Researcher: The target is a bacterial DUF721 domain-containing protein: MHRRWMMPETIRGEMRPLGYLIELWASSLGIRKRLLEWRACCLWKEVVGEAIARHATAVGVQEGVLVVRVQSAPWRNELFFMKSDIVDKVNRKVGRKVIKDIRFIQ

The starting binder is a nanobody, numbered sequentially along its chain: QVQLVESGGGLVQAGGSLRLSCAASGSTISRFAVGWYRQAPGKQRDFLAVIFPAGATDYADSVKGRFTISRDNAKNTAYLQMNSLKVEDTAVYYCAAKNLSEGGYDYWGQGTQVTVSS

Co-folded model of the target and the binder:
Amino acid sequence: MHRRWMMPETIRGEMRPLGYLIELWASSLGIRKRLLEWRACCLWKEVVGEAIARHATAVGVQEGVLVVRVQSAPWRNELFFMKSDIVDKVNRKVGRKVIKDIRFIQ
Amino acid sequence: QVQLVESGGGLVQAGGSLRLSCAASGSTISRFAVGWYRQAPGKQRDFLAVIFPAGATDYADSVKGRFTISRDNAKNTAYLQMNSLKVEDTAVYYCAAKNLSEGGYDYWGQGTQVTVSS
Repeated sequence: MHRRWMMPETIRGEMRPLGYLIELWASSLGIRKRLLEWRACCLWKEVVGEAIARHATAVGVQEGVLVVRVQSAPWRNELFFMKSDIVDKVNRKVGRKVIKDIRFIQ
Repeated sequence: QVQLVESGGGLVQAGGSLRLSCAASGSTISRFAVGWYRQAPGKQRDFLAVIFPAGATDYADSVKGRFTISRDNAKNTAYLQMNSLKVEDTAVYYCAAKNLSEGGYDYWGQGTQVTVSS
């Protein structure tokens, strides 16, 4: 018994349950990802402001793509102009890069 | 640094029209959203209209159909065409500009008086 901290060797002794822990960890990451995507969707009005929110509604997130419904062609064109700024603001408010693009639908 | 100067205000009869101008100097406002607001004595400043860089617009319900916002980027100027004016439209009218790309600074003009007589 030379050093109290023999933790590296003891930690390796858990290797057999590691596959189970990796699956639990991966499942919680999937839940966390969906929660962060939901938060990104809910931040739409705060990020873009009332004027834009009256003409464009966030309806969901699909594989990191924020889906926004916009029926007006002028507003769809305007939002294409603003896309990268909106993505950056949403991700900053969420606290990590959850959204990589915005897709506009009718 | 952007300076905004409103002009075109004055006295007008009810039912009449005025066109307000918001001339910008210091920098181009082509990438700014430009809005018009008004404030009557003792009241809060009210939103009227906004125009975005690519030309999309939004209006307050109280002025929709009577007021039209426009911009001329070559002249670095925005306009508010006010038709069918009512006594209730009497106020100081302000333009404001916000850069949508960065910072989000609000620049305000000093205001122009519009008085609508019955």

Modeller: All structures here, and all verdicts on whether binding rises, falls or holds, are computed rather than measured.

Researcher: The first trial puts Pro53Glu in the binder's CDR2 loop and Ser101His in CDR3. What happens?

Modeller: Pro53 only grazes target Glu78, and Ser101 target Asp85. The variant is expected to be a far weaker binder, with no reliable pose. A glutamate beside Glu78 may be repelled, but either substitution could be responsible. The starting design remains the template, the design each trial builds on.

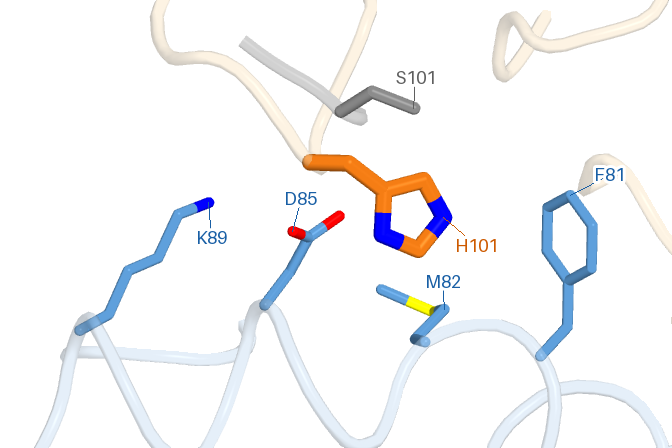
Ser101His overlaid on the earlier pose, with the old side chain gray, the new one orange, and target Phe81, Met82, Asp85 and Lys89 blue. Here and below, any dashes link polar atoms that lie close in one sampled model; a bond that most other predictions lack is treated as absent in the text.

Researcher: What about Phe52Leu with Ala56Val, both in CDR2?

Modeller: Phe52 rests against target Ala51, Ile52, Trp75 and Glu78. Ala56 meets the last two, and its backbone hydrogen-bonds to Glu78. The pair is far inferior by the score and cannot be placed confidently. Leucine may underfill the ring's space, or valine may crowd a tight spot.

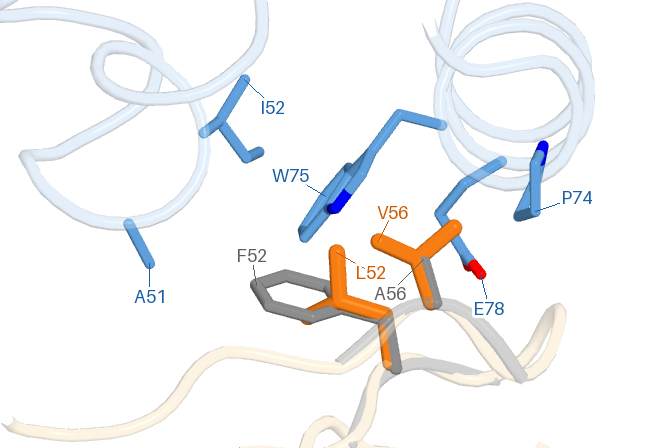
Phe52Leu and Ala56Val overlaid on the earlier pose, near target Ile52, Trp75 and Glu78.

Researcher: And Ala56Glu alone?

Modeller: Replacing that alanine against target Trp75 and Glu78 is expected to give a far weaker binder. No dependable pose emerges, plausibly because a larger, acidic side chain fits badly beside Glu78.

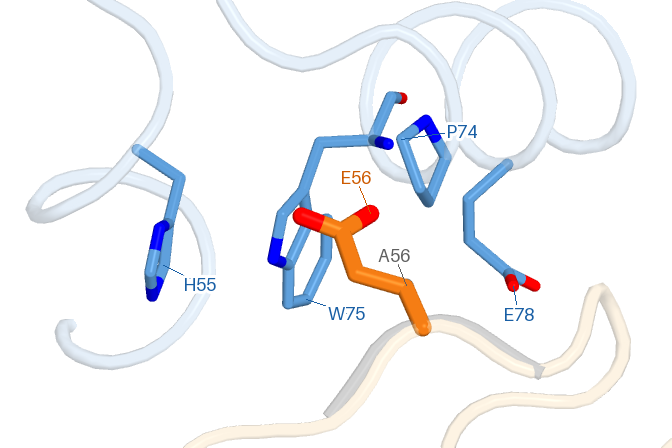
Ala56Glu overlaid on the earlier pose, near target Pro74, Trp75 and Glu78.

Researcher: How do Ala54Leu in CDR2 and Lys98Asp in CDR3 fare?

Modeller: Ala54 touches target Glu78 and hydrogen-bonds to it through the backbone, while Lys98 has no steady partner. The variant is superior by the score and becomes the template. Leu54 keeps those contacts and adds target Asn77 and Phe81. Salt bridges form from Asp98 to target Lys89 and from binder Arg31 to target Asp85. Both nonpolar packing and charge pairing may contribute.

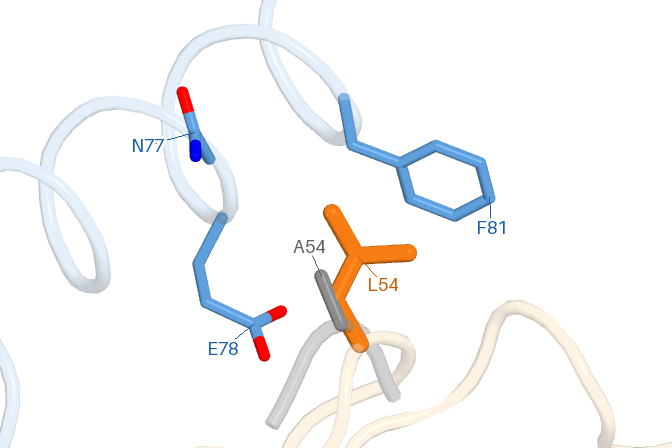
Ala54Leu beside target Asn77, Glu78 and Phe81.

Researcher: What of Leu54Ile with Leu100Phe in CDR3?

Modeller: Leu54 covers target Asn77, Glu78 and Phe81, and Leu100 lies on target Met82 and Lys89. The score is about level, so the template stays. Phe100 adds target Val47, Asp85 and Ile86, but Ile54 loses Asn77 and both new salt bridges disappear. Gains and losses may cancel.

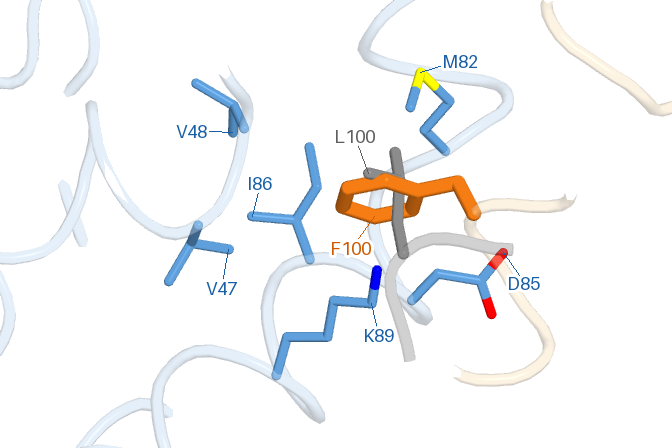
Leu100Phe among target Val47, Met82, Asp85, Ile86 and Lys89.

Researcher: And Ser101Glu?

Modeller: The serine just brushes target Asp85. This variant is expected to be a weaker binder. Glu101 presses against Asp85, the pose shifts, and binder Asp98 loses its bridge to target Lys89. Repulsion between like charges is the likely cause.

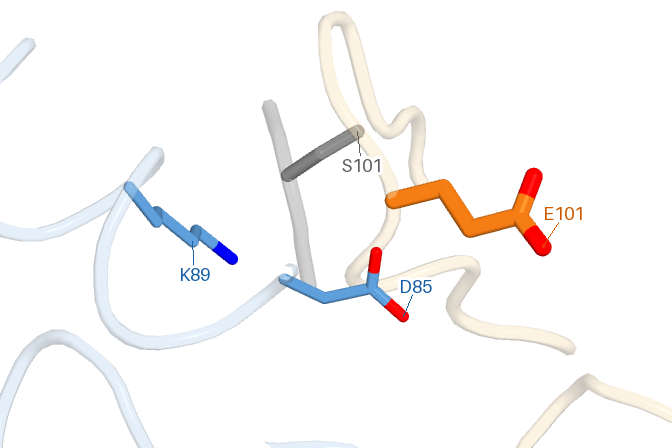
Ser101Glu near target Asp85 and Lys89.

Researcher: What does Thr57Ala do in CDR2?

Modeller: Thr57 makes only glancing contact with target Trp75. The substitution is superior by the score and joins the template. Alanine touches Trp75 just as lightly, so the contacts do not explain the gain.

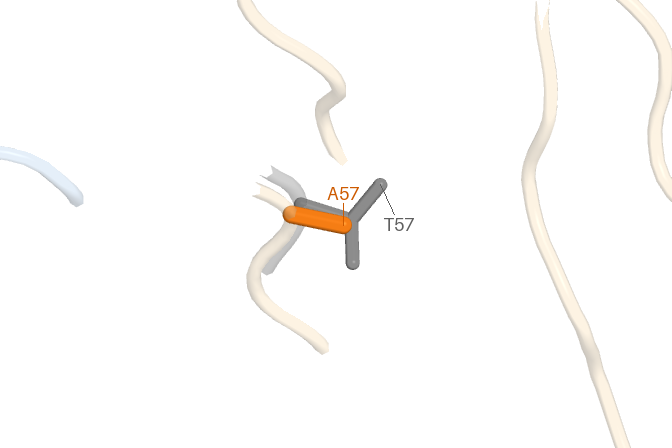
Thr57Ala, with no target residue close enough to draw.

Researcher: How about Arg31Thr in CDR1?

Modeller: Arg31 lies against target Phe81, hydrogen-bonds to its backbone and forms a salt bridge with target Asp85. A weaker binder is expected. Threonine still touches Phe81 but loses both polar links, which probably need arginine's reach and charge.

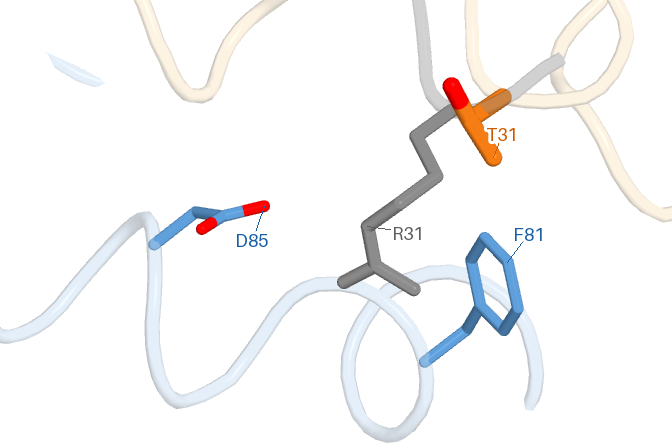
Arg31Thr beside target Phe81 and Asp85.

Researcher: And Asp98Ala with Gly104Thr, both in CDR3?

Modeller: In this template Asp98 hardly reaches target Lys89, and Gly104 has no stable contact. Predicted binding is about unchanged, and the template stays. Neither new residue engages the target steadily. Elsewhere, binder Leu100 gains target Ile86 and binder Glu102 gains target Glu50 and Ala51, while binder Ser101 leaves target Asp85. Asp98 seems dispensable here, unless those gains compensate.

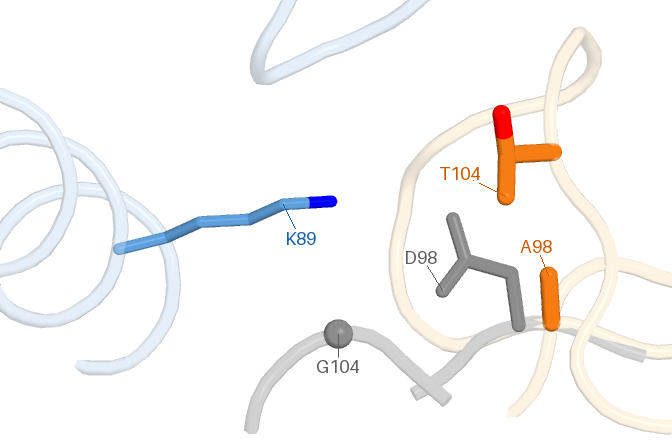
Asp98Ala and Gly104Thr with target Lys89.

Researcher: What about Asp98Glu?

Modeller: Lengthening the aspartate that skims target Lys89 leaves the score much the same, and is not adopted. Glutamate finds no steady partner, again suggesting that a salt bridge here is not essential.

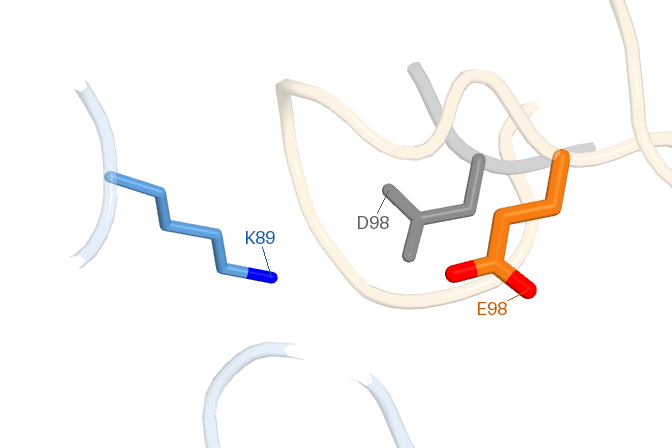
Asp98Glu with target Lys89.

Researcher: And Ser101Thr?

Modeller: Ser101 now rests on target Asp85. The variant is comparable by the score, so serine stays. Threonine keeps that contact and adds a backbone hydrogen bond to target Arg92, apparently to little effect.

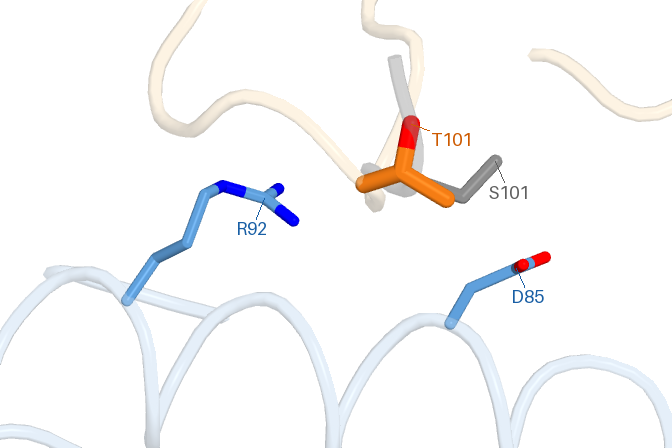
Ser101Thr near target Asp85 and Arg92.

Researcher: How does Arg31Met compare?

Modeller: It replaces the arginine that holds target Phe81 and Asp85, and is inferior by the score. Methionine retains the Phe81 packing without the hydrogen bond or salt bridge. Other contacts shift too, but together with the threonine result, this suggests that length cannot replace arginine's charged tip.

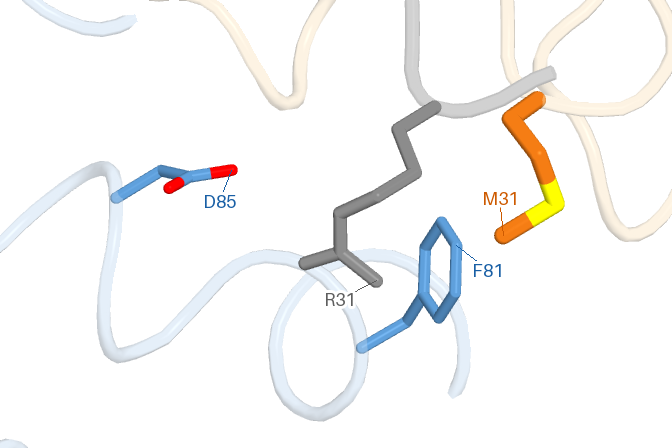
Arg31Met beside target Phe81 and Asp85.

Researcher: What comes of Pro53Asn with Leu100Ile?

Modeller: Pro53 sits on target Phe81. Leu100 contacts target Met82 and Lys89, with a backbone hydrogen bond to target Arg92. Similar binding is expected, and the template holds. Asn53 keeps Phe81 and adds a backbone hydrogen bond to target Glu78, whereas Ile100 only skims target Val47 and Lys89, and binder Arg31 stops packing against Phe81. These changes may offset each other.

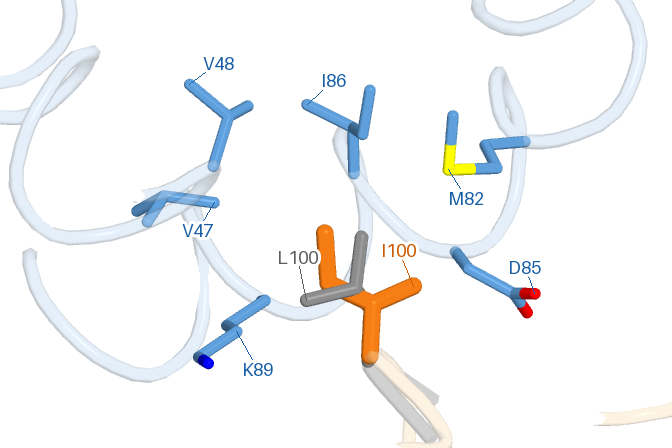
Leu100Ile with target Val47, Met82, Ile86 and Lys89.

Researcher: And Ala57Thr with Leu100Phe?

Modeller: Ala57 grazes target Trp75, and Leu100 lies on target Met82 and Lys89. By the score, the pair is far inferior. Thr57 remains peripheral, and Phe100 meets target Val48, Met82, Asp85 and Lys89. Binder Asp58 and Ser101 lose their packing against target Trp75 and Asp85, respectively. Undoing Thr57Ala probably contributes, though phenylalanine's share is unresolved.

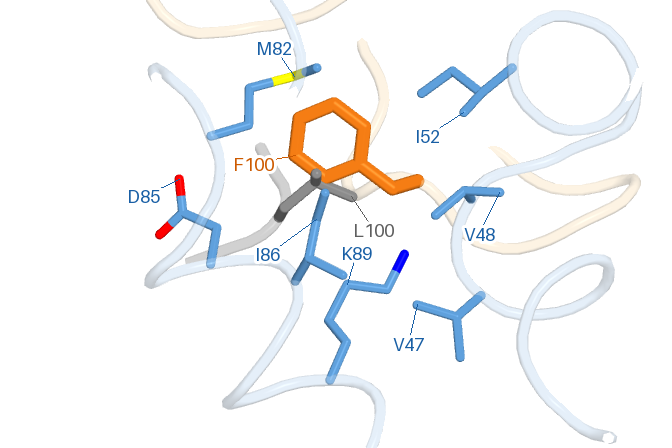
Leu100Phe near target Val48, Met82, Asp85 and Lys89, with the old binder overlaid on the new pose.

Researcher: What about Leu54Ile with Ser101Ala?

Modeller: Leu54 contacts target Asn77, Glu78 and Phe81, and Ser101 target Asp85. The result is expected to be a far weaker binder, and it lacks a trustworthy pose. Ile54 is tolerated in the earlier pairing, which might implicate the lost serine hydroxyl, but both the template and the partner substitution differ.

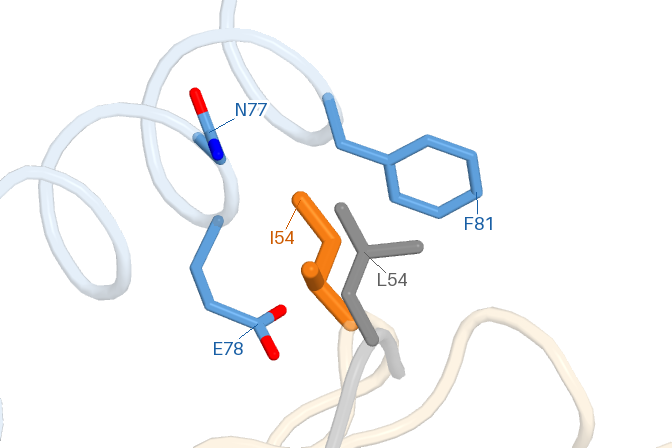
Leu54Ile overlaid on the earlier pose, beside target Asn77, Glu78 and Phe81.

Researcher: And Phe32Tyr in CDR1 with Leu100Trp?

Modeller: Phe32 has no lasting target contact, while Leu100 engages target Met82, Lys89 and Arg92. This variant is expected to be a stronger binder and becomes the template. Trp100 spreads across target Val48, Met82, Asp85, Ile86 and Lys89, with a backbone hydrogen bond to Lys89. CDR2 gains packing against target His55 but sheds some elsewhere. The broad ring plausibly suits this largely nonpolar patch between helices. Tyr32 still has no steady partner, though an indirect contribution remains possible.

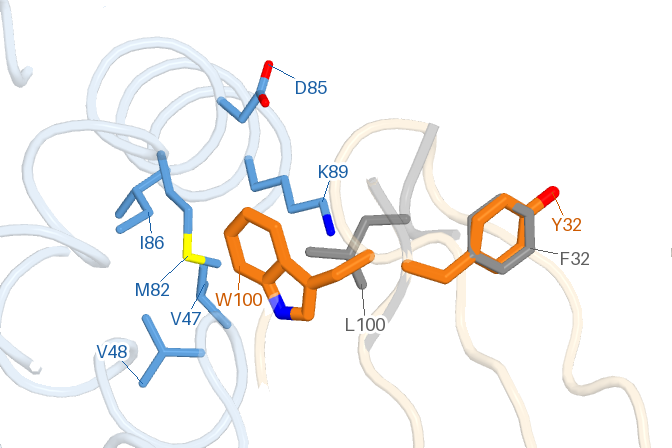
Leu100Trp and Phe32Tyr with target Val48, Met82, Ile86 and Lys89, the old binder overlaid on the new pose.

Researcher: How do Leu54Lys and Ser101Tyr fare?

Modeller: Leu54 now touches target Glu78 and Phe81, and Ser101 brushes target Asp85. The pair roughly ties with the template and is not kept. Lys54 preserves the packing and backbone hydrogen bond, perhaps because its aliphatic stem stands in for leucine, and Tyr101 leans on Asp85.

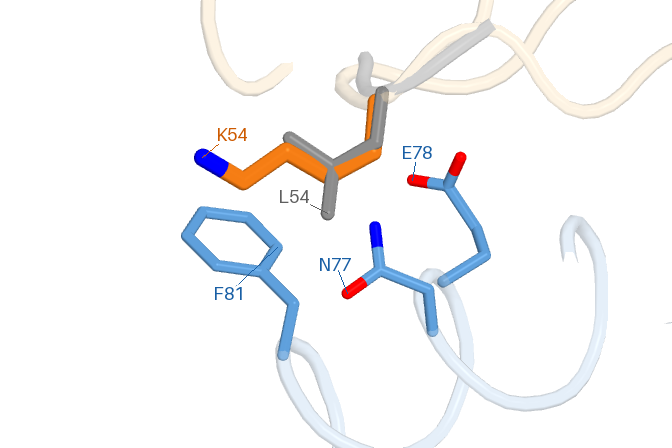
Leu54Lys beside target Asn77, Glu78 and Phe81.

Researcher: And Leu54Pro?

Modeller: Besides touching target Phe81, Leu54 hydrogen-bonds through its backbone to target Glu78. Proline is far inferior by the score and yields no convincing pose. It lacks an amide hydrogen and restricts the backbone, so it probably breaks that bond or distorts the loop.

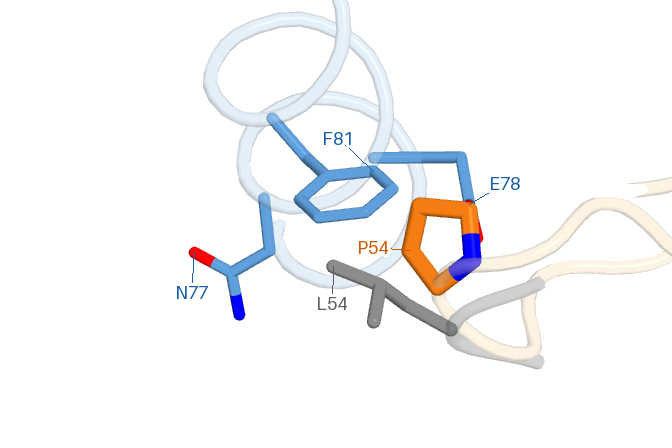
Leu54Pro overlaid on the earlier pose, beside target Asn77, Glu78 and Phe81.

Researcher: What of Asp58His in CDR2 with Trp100Tyr?

Modeller: Asp58 touches target Ala51, hydrogen-bonds to target His55 and forms a salt bridge with target Arg54. Trp100 covers the patch around target Met82. The variant is expected to be a weaker binder. His58 keeps the hydrogen bond and meets target Ala51, Arg54 and Trp75, but loses the bridge. Tyr100 hydrogen-bonds to the backbone of target Val48 but gives up target Ile86 and Lys89. Either loss could account for the drop.

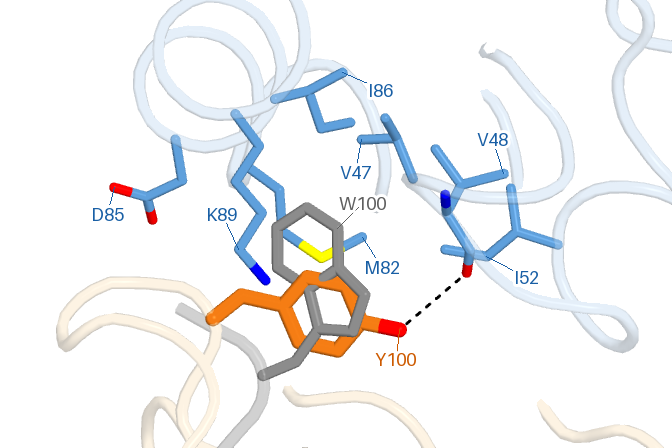
Trp100Tyr among target Val48, Met82, Asp85, Ile86 and Lys89.

Researcher: Which design is best overall?

Modeller: The template carrying Phe32Tyr, Ala54Leu, Thr57Ala, Lys98Asp and Leu100Trp, which is expected to be a far stronger binder than the start: QVQLVESGGGLVQAGGSLRLSCAASGSTISRYAVGWYRQAPGKQRDFLAVIFPLGAADYADSVKGRFTISRDNAKNTAYLQMNSLKVEDTAVYYCAADNWSEGGYDYWGQGTQVTVSS

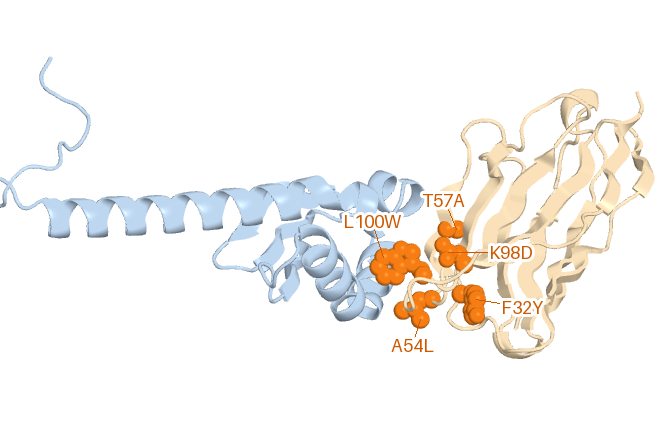
The whole final complex, with the target pale blue, the binder pale orange and side chains that differ from the start as orange spheres.

Researcher: What does this target want from a binder?

Modeller: The predictions favor an interface carried by binder positions 52 to 56, 58 and 100. The backbone at 54 to 56 hydrogen-bonds to target Glu78, and a leucine or lysine at 54 reaches target Phe81. Paired substitutions suggest keeping an aromatic ring at 52, aspartate at 58 opposite target Arg54, and tryptophan at 100 over target Val48, Met82 and Ile86. Single substitutions support alanine at 56 and 57 and arginine at 31, although 57 and 31 are not among the final design's main contacts. Position 98 appears permissive, and 101 accepts threonine or, in one pairing, tyrosine. The predictions disfavor proline at 54, and glutamate at 56 or 101, where it faces the target's acidic Glu78 or Asp85.